Interviewer: The site on restriction endonuclease S from Helicobacter suis is largely nonpolar, with charged side chains along its edge. How does a 64-residue minibinder cover that surface while staying folded itself?

The target sequence is: MFKMKNKRSNEQNQQDPVLQEAFNPFSSLIKHPLLKESFRVEWVRLGEVLDYEQPTKYIVNSTNYDNAHKTPVLTAGQTFILGYTNETQGVYLATPERPCIIFDDFTTSFHWVDFAFKVKSSAIKILTLKKPVQINFKFVFYAMQCIRFNPTQHERHWIKRCANFPIPLPPLPIQEKIIRVLDPLSALTGG

The starting binder is: MKKFTKKELKEIEKMILKMIFRFLMNISYPKKPSKKIDAKIAFKILMELLEEIEELMEEMIKAN

Co-folded model of the target and the binder:
């Protein structure tokens, strides 16, 4: 599990007291007096449920962007959309039904993408859900947001290391409920 | 219900996300092996909390 190092400053200032008091599951669940049996929720490594694809086919040929053009050019970094291209070849055809995650090998930043796009460079990987699995892709995306990958080295092998991180694998109904709770907030924040 | 800014909504989303996944990882991969958690009971309680969170989210969305 991840480790939060900013215990004495930023965590205290970022918490909403109302939400913290209302939704502290550890105080009510870990201390429950009827928890006597030991059994485990399954977990998996990210690489066991995600495939990756090199971005080569989808890299733009020109940086002559124009906001009037149709196809967004993405990075996985802080500036998600660099601009728009009029290129029509080598477009990754993501949709809400066939989404992907773009993952930056150097920074470990990543974004959910459910629209067609091209990319800026070979610095990213395109991640998709493997089949067959008993896991929802959006659940994996949310689980990844809780992981500190700690990218202190600039190498293209970050996806290989990140692929070894564990995530919980609760029953599918639990995954779907979590997504139902989180998706509306993510939509409001652009996320 | 108060209307929240996008920055406030992002912080609320982060808090809810962290609480859910810290709980799930503690069940799946506990840091304190002397503690035993009944996953059936834990999932039931989690579902009840998620239903309450969902109701709050619906109120927040209506406000925005």
């Amino acid at each position: 599990m991840f480790k939060m190092k900013n215990k004495r400053s930023n965590e205290q200032n970022q918490q909403d007291p109302v939400l913290q008091e209302a939704f502290n599951p550890f105080s009510s669940l870990i201390k429950h007096p009827l928890l006597k049996e030991s059994f485990r929720v399954e977990w998996v490594r990210l690489g066991e449920v995600l495939d990756y694809e090199q971005p080569t086919k989808y890299i733009v040929n020109s940086t002559n962007y124009d906001n009037a053009h149709k196809t967004p050019v993405l990075t996985a970094g802080q500036t998600f959309i660099l601009g728009y291209t009029n290129e029509t070849q080598g477009v990754y055809l993501a949709t809400p039904e066939r989404p992907c995650i773009i993952f930056d090998d150097f920074t470990t930043s990543f974004h959910w993408v459910d629209f067609a796009f091209k990319v800026k460079s070979s610095a990213i990987k395109i991640l998709t859900l493997k089949k067959p699995v008993q896991i929802n892709f959006k659940f994996v995306f949310y689980a990844m947001q809780c992981i500190r990958f700690n990218p202190t080295q600039h190498e293209r092998h970050w996806i290989k290391r990140c692929a070894n991180f564990p995530i919980p694998l609760p029953p599918l109904p639990i995954q779907e409920k979590i997504i139902r709770v989180l998706d509306p907030l993510s939509a409001l924040t652009g996320g | 219900m108060k209307k929240f800014t996008k920055k406030e909504l992002k912080e609320i989303e982060k808090m809810i996300l962290k609480m859910i996944f810290r709980f799930l990882m503690n069940i799946s991969y506990p840091k304190k092996p002397s503690k035993k958690i009944d996953a059936k009971i834990a999932f039931k309680i989690l579902m009840e909390l998620l239903e309450e969170i969902e109701e709050l989210m619906e109120e927040m969305i209506k406000a925005n």

Designer: It uses two helices. The first lays L17, F21 and L24 against the target's hydrophobic residues, while the second adds nonpolar contacts and a salt bridge. Every structure and change in binding here is computed, not measured. Each candidate is compared with the template, the best design so far.

Interviewer: Is F21→L/D38→P likely to gain or lose affinity?

Designer: Likely to lose a great deal, and no reliable pose emerges. The binder's F21 sits among target F139, Y142, A143, C146, P168 and I178, a pocket that leucine probably underfills. D38 has no lasting target contact, but proline could distort its loop, so either mutation may be responsible.

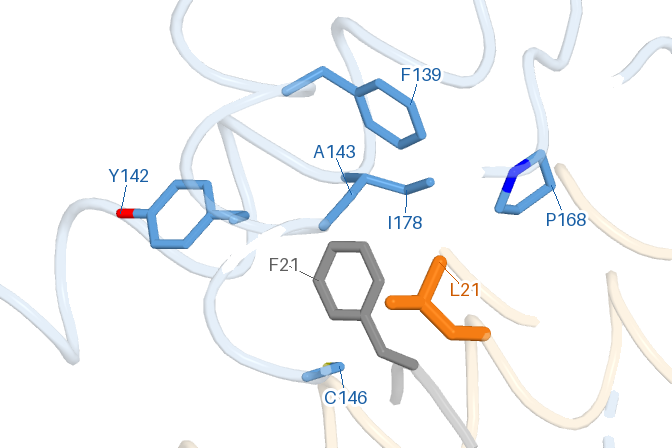
F21→L beside target F139, Y142 and P168, with the old side chain gray, the new one orange and target residues blue. In every panel, a dashed line is a polar contact in that particular model; only those that persist from model to model count as bonds in the text.

Interviewer: How do you rate I12→S/R22→S/L49→Y/M60→K?

Designer: Very harmful, most likely. The binder's R22 rests on target F26, and serine has little reach. I12, L49 and M60 only graze the target, so replacing them might disturb the binder's own packing instead. With no dependable pose, that remains a guess.

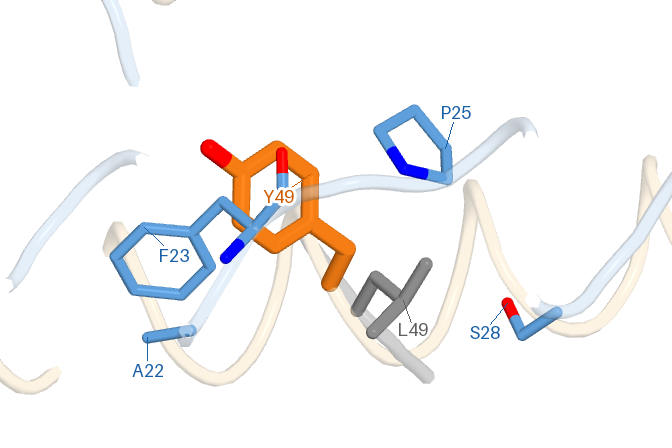
L49→Y overlaid on the template's pose, near target F23, P25 and S28.

Interviewer: Should K6→M/I20→L/K40→I/I61→L go into an affinity-maturation round?

Designer: No, the set is predicted to undermine binding badly, leaving the placement uncertain. The binder's I20 lies against target I178, and its I61 against P184 and L188. Leucine keeps their size but branches differently, which may spoil the fit. K6 and K40 make little or no contact.

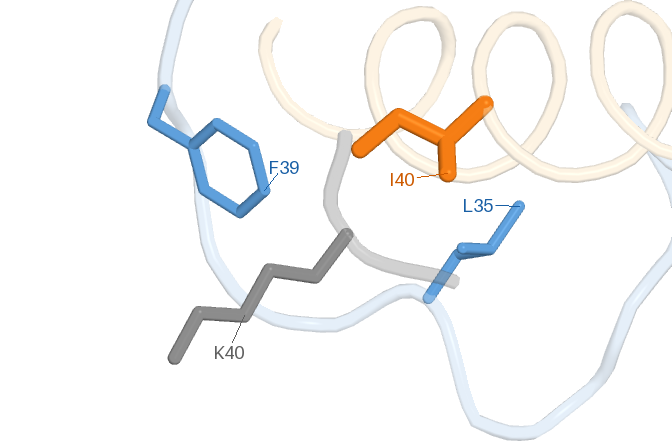
K40→I overlaid on the template's pose, near target L35 and F39.

Interviewer: Is complex formation favoured or disfavoured by E13→D/F43→Y/L49→R/E54→F?

Designer: Strongly disfavoured in the prediction, with no settled pose. The binder's E13 hydrogen-bonds to target T189, and aspartate may fall short. Its E54 forms salt bridges with target K177 and R180, which phenylalanine cannot do. Tyrosine also brings a hydroxyl to where F43 meets target V41, P170 and I174.

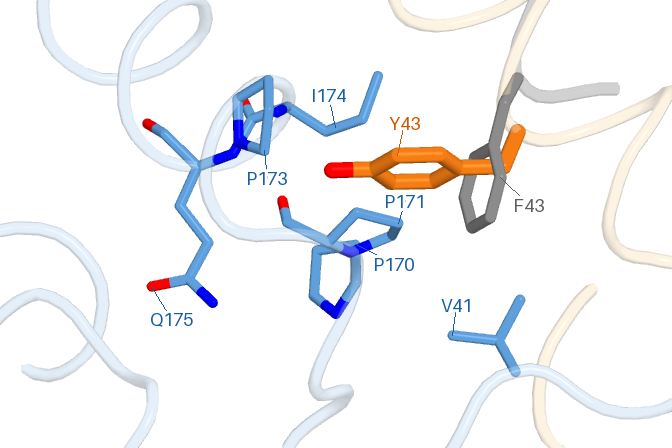
F43→Y overlaid on the template's pose, near target V41, P170 and I174.

Interviewer: Does L50→M/I53→T hold onto the target as well as the template?

Designer: No, it is expected to hold on far less well, and it finds no convincing position. On the second helix, L50 nestles against target K177 and I178, while I53 brushes V181. Methionine is more flexible and threonine is a poorer helix former, but the contacts don't explain so large a drop.

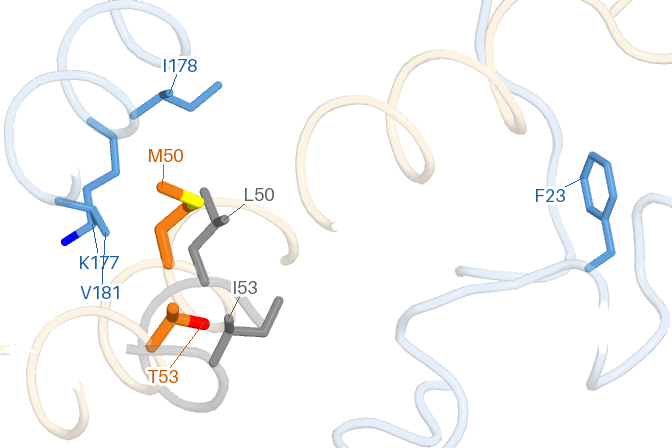
L50→M and I53→T with target K177, I178 and V181.

Interviewer: Does L9→D/L17→Q/K36→E/I61→D impair binding?

Designer: Yes, severely, by prediction, and no clear complex forms. The binder's L17 fits against target Y142, Q145, C146 and L182, while L9 and I61 both cover target L188. Burying glutamine and aspartates there would probably cost hydration with little in return. K36, in the loop, hardly reaches the target.

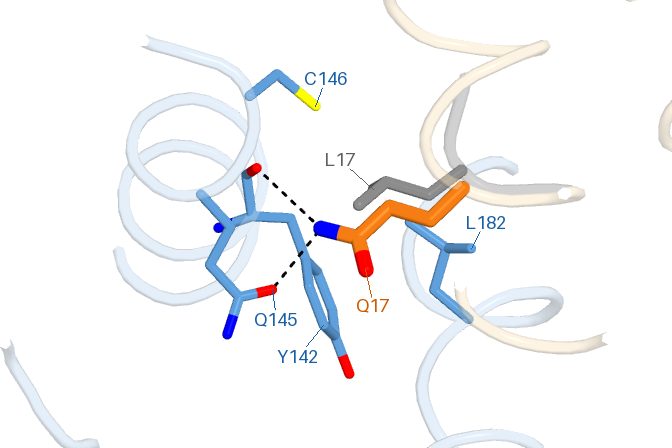
L17→Q among target Y142, Q145, C146 and L182.

Interviewer: Would you expect K10→V/I12→T/A39→F/I53→M to gain or lose affinity?

Designer: To lose heavily, with no trustworthy pose. The binder's K10 leans on target T189, which valine may not reach. Its A39 just meets target F39 and V41, where a phenyl ring could be crowded. I12 and I53 are peripheral, and no single cause stands out.

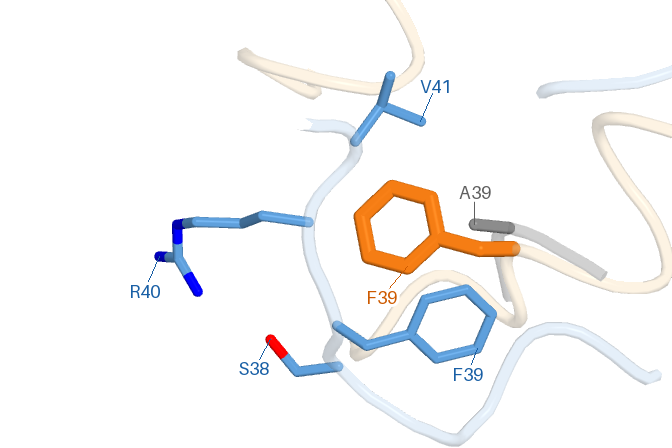
A39→F overlaid on the template's pose, beside target F39 and V41.

Interviewer: What is your rating of E13→D/L50→K?

Designer: Most likely very harmful, and the placement is again unresolved. Shortening the binder's E13 puts its hydrogen bond to target T189 at risk. Lysine at binder position 50 would bring positive charge beside target K177 and nonpolar I178. Either could account for the loss.

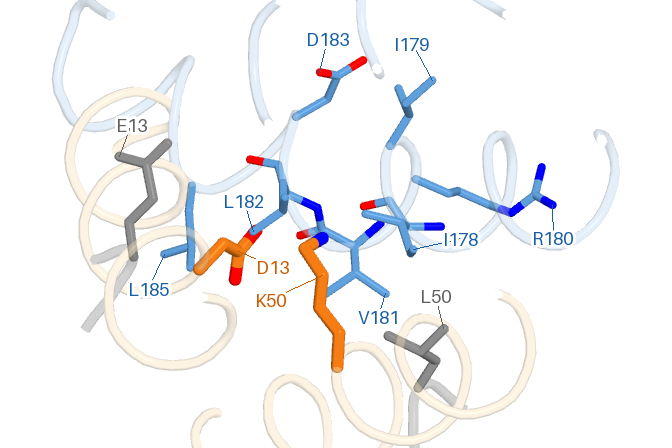
E13→D and L50→K overlaid on the template's pose, near target I178, V181 and L185.

Interviewer: Does K40→D/L46→R belong in a maturation round?

Designer: No, it seems to undermine predicted binding sharply, and no firm pose survives. The binder's K40 has no consistent partner and L46 only skims target I174, so direct contacts explain little. Arginine may be hard to accommodate in that nonpolar spot.

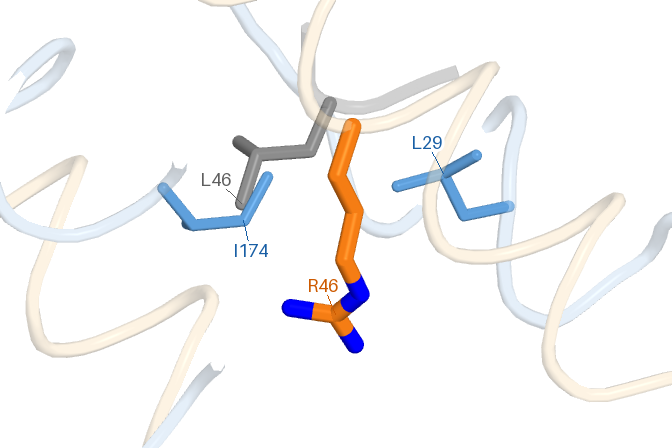
L46→R overlaid on the template's pose, near target L29 and I174.

Interviewer: Does L49→V/I61→K favour or disfavour the complex?

Designer: The model strongly disfavours it and cannot place the binder with confidence. Lysine puts a charge where the binder's I61 covers target P184 and L188. L49 scarcely meets target S28, though valine could weaken the binder's helix.

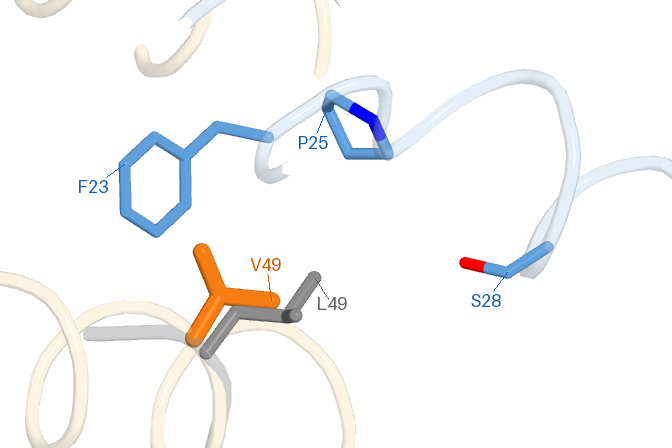
L49→V overlaid on the template's pose, near target F23, P25 and S28.

Interviewer: Does K6→M/I12→L/Y29→N/I53→A hold on as well as the template?

Designer: Yes, and it is predicted to hold on better, so it becomes the template. The binder's M6 settles on target T189, which lysine only grazed. L12 has no regular contact, N29 loses most of tyrosine's contact with target W43, and A53 still brushes V181.

The pose also shifts. Binder L46 gains target F39 and binder M57 gains P184, while binder I41 leaves L34 and binder F43 leaves V41 and P170. The benefit may come from that reseating. K6→M also appeared in a losing set, so it guarantees nothing.

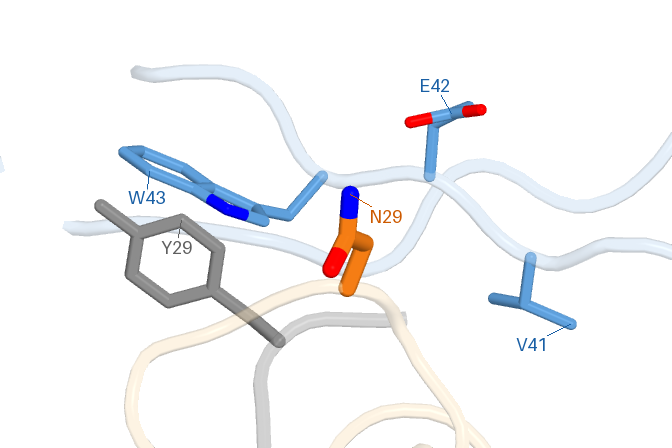
Y29→N near target V41, E42 and W43, with the old binder laid onto the new pose.

Interviewer: Is binding impaired by L9→I/I20→Q/A39→T/I45→V?

Designer: Yes, predicted binding is greatly impaired, with no credible pose. Glutamine places a polar amide where the binder's I20 meets target I178. Binder L9 and A39 rest on target L188 and F39 respectively, and their beta-branched replacements may fit poorly. I45 has no stable target contact in this template.

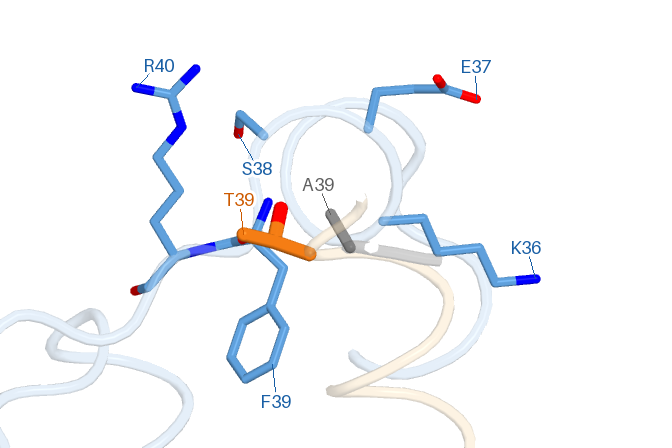
A39→T overlaid on the template's pose, near target S38, F39 and R40.

Interviewer: Is M25→A/A42→T likely to gain or lose affinity?

Designer: Likely to lose substantially. The binder's M25 spans target P166, I167 and P168, whereas alanine gives these up and touches W43. Binder S28 gains packing and a hydrogen bond with W43, and T42 keeps alanine's contact with target F39. Methionine's lost coverage is the likelier cause, and the new contacts apparently don't compensate.

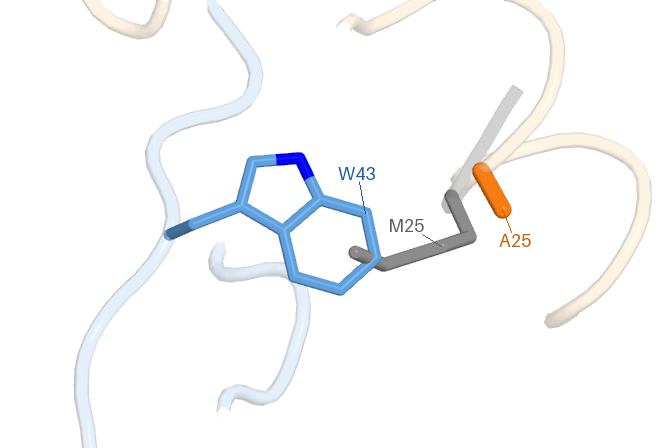
M25→A near target W43, with the old binder laid onto the new pose.

Interviewer: How does E13→S/L24→V rate?

Designer: Very harmful, in all likelihood, with no well-defined complex. The binder's L24 reaches target V41, F139, P168 and P170, and valine probably leaves a gap. Serine at binder position 13 is likely too short to keep the hydrogen bond to target T189.

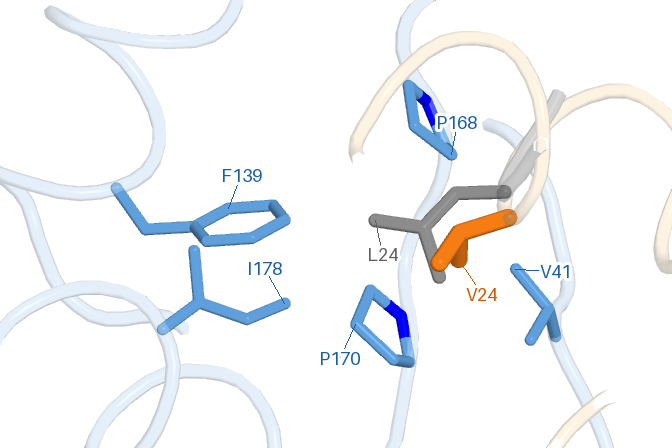
L24→V overlaid on the template's pose, among target V41, F139, P168 and P170.

Interviewer: Should M15→E/M57→V go into a maturation round?

Designer: Yes, it seems to boost predicted binding, and it becomes the template. Binder position 15 has no persistent target contact before or after, so glutamate may simply suit the solvent better. V57 keeps target L185 but releases P184, which binder I61 picks up. Binder F21 regains I178, while L17 loses C146 and L50 loses V181. These trades don't clearly explain the gain, and neither mutation is tested alone.

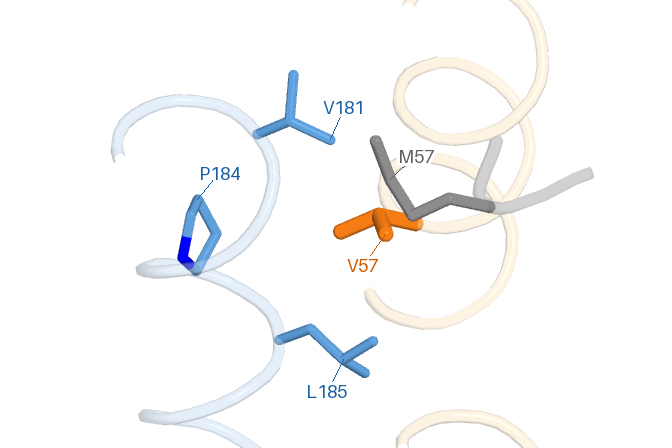
M57→V beside target V181, P184 and L185.

Interviewer: Which design comes out best overall?

Designer: That one, carrying K6→M/I12→L/M15→E/Y29→N/I53→A/M57→V. It is predicted to bind far better than the start, with a confidently modelled interface.

Its sequence is: MKKFTMKELKELEKEILKMIFRFLMNISNPKKPSKKIDAKIAFKILMELLEEAEELVEEMIKAN

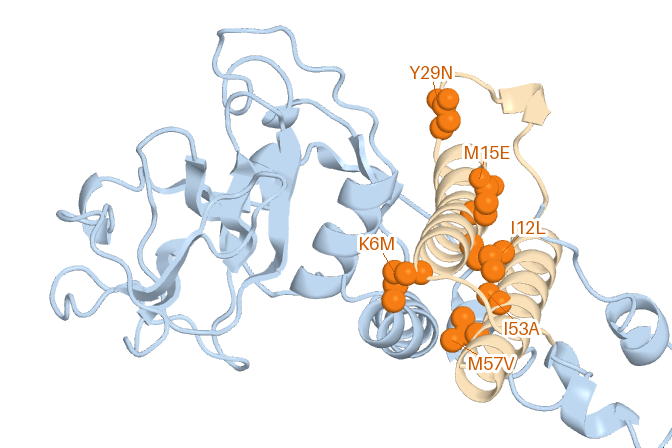
The final complex, with the target pale blue, the binder pale orange and the side chains that differ from the start as orange spheres.

Interviewer: What does this target want from a binder?

Designer: The predictions favour a hydrophobic first helix: aromatic F21 in the pocket around target F139 and Y142, leucines at 17 and 24, I20 on target I178, and a long M25 across target P166 to P168. On the second helix, nonpolar F43 and L46 cover target F39, while L50, V57 and I61 follow target I178, L185 and P184. The polar anchors are the binder's glutamates, with E13 hydrogen-bonding to target T189 and E54 pairing with K177.

The predictions argue against shrinking the central side chains, shortening E13, or putting charge on the hydrophobic face. Gains come with changes at the margins, though other peripheral changes appear in heavy losses. Since mutations always come in groups, these preferences are inferences.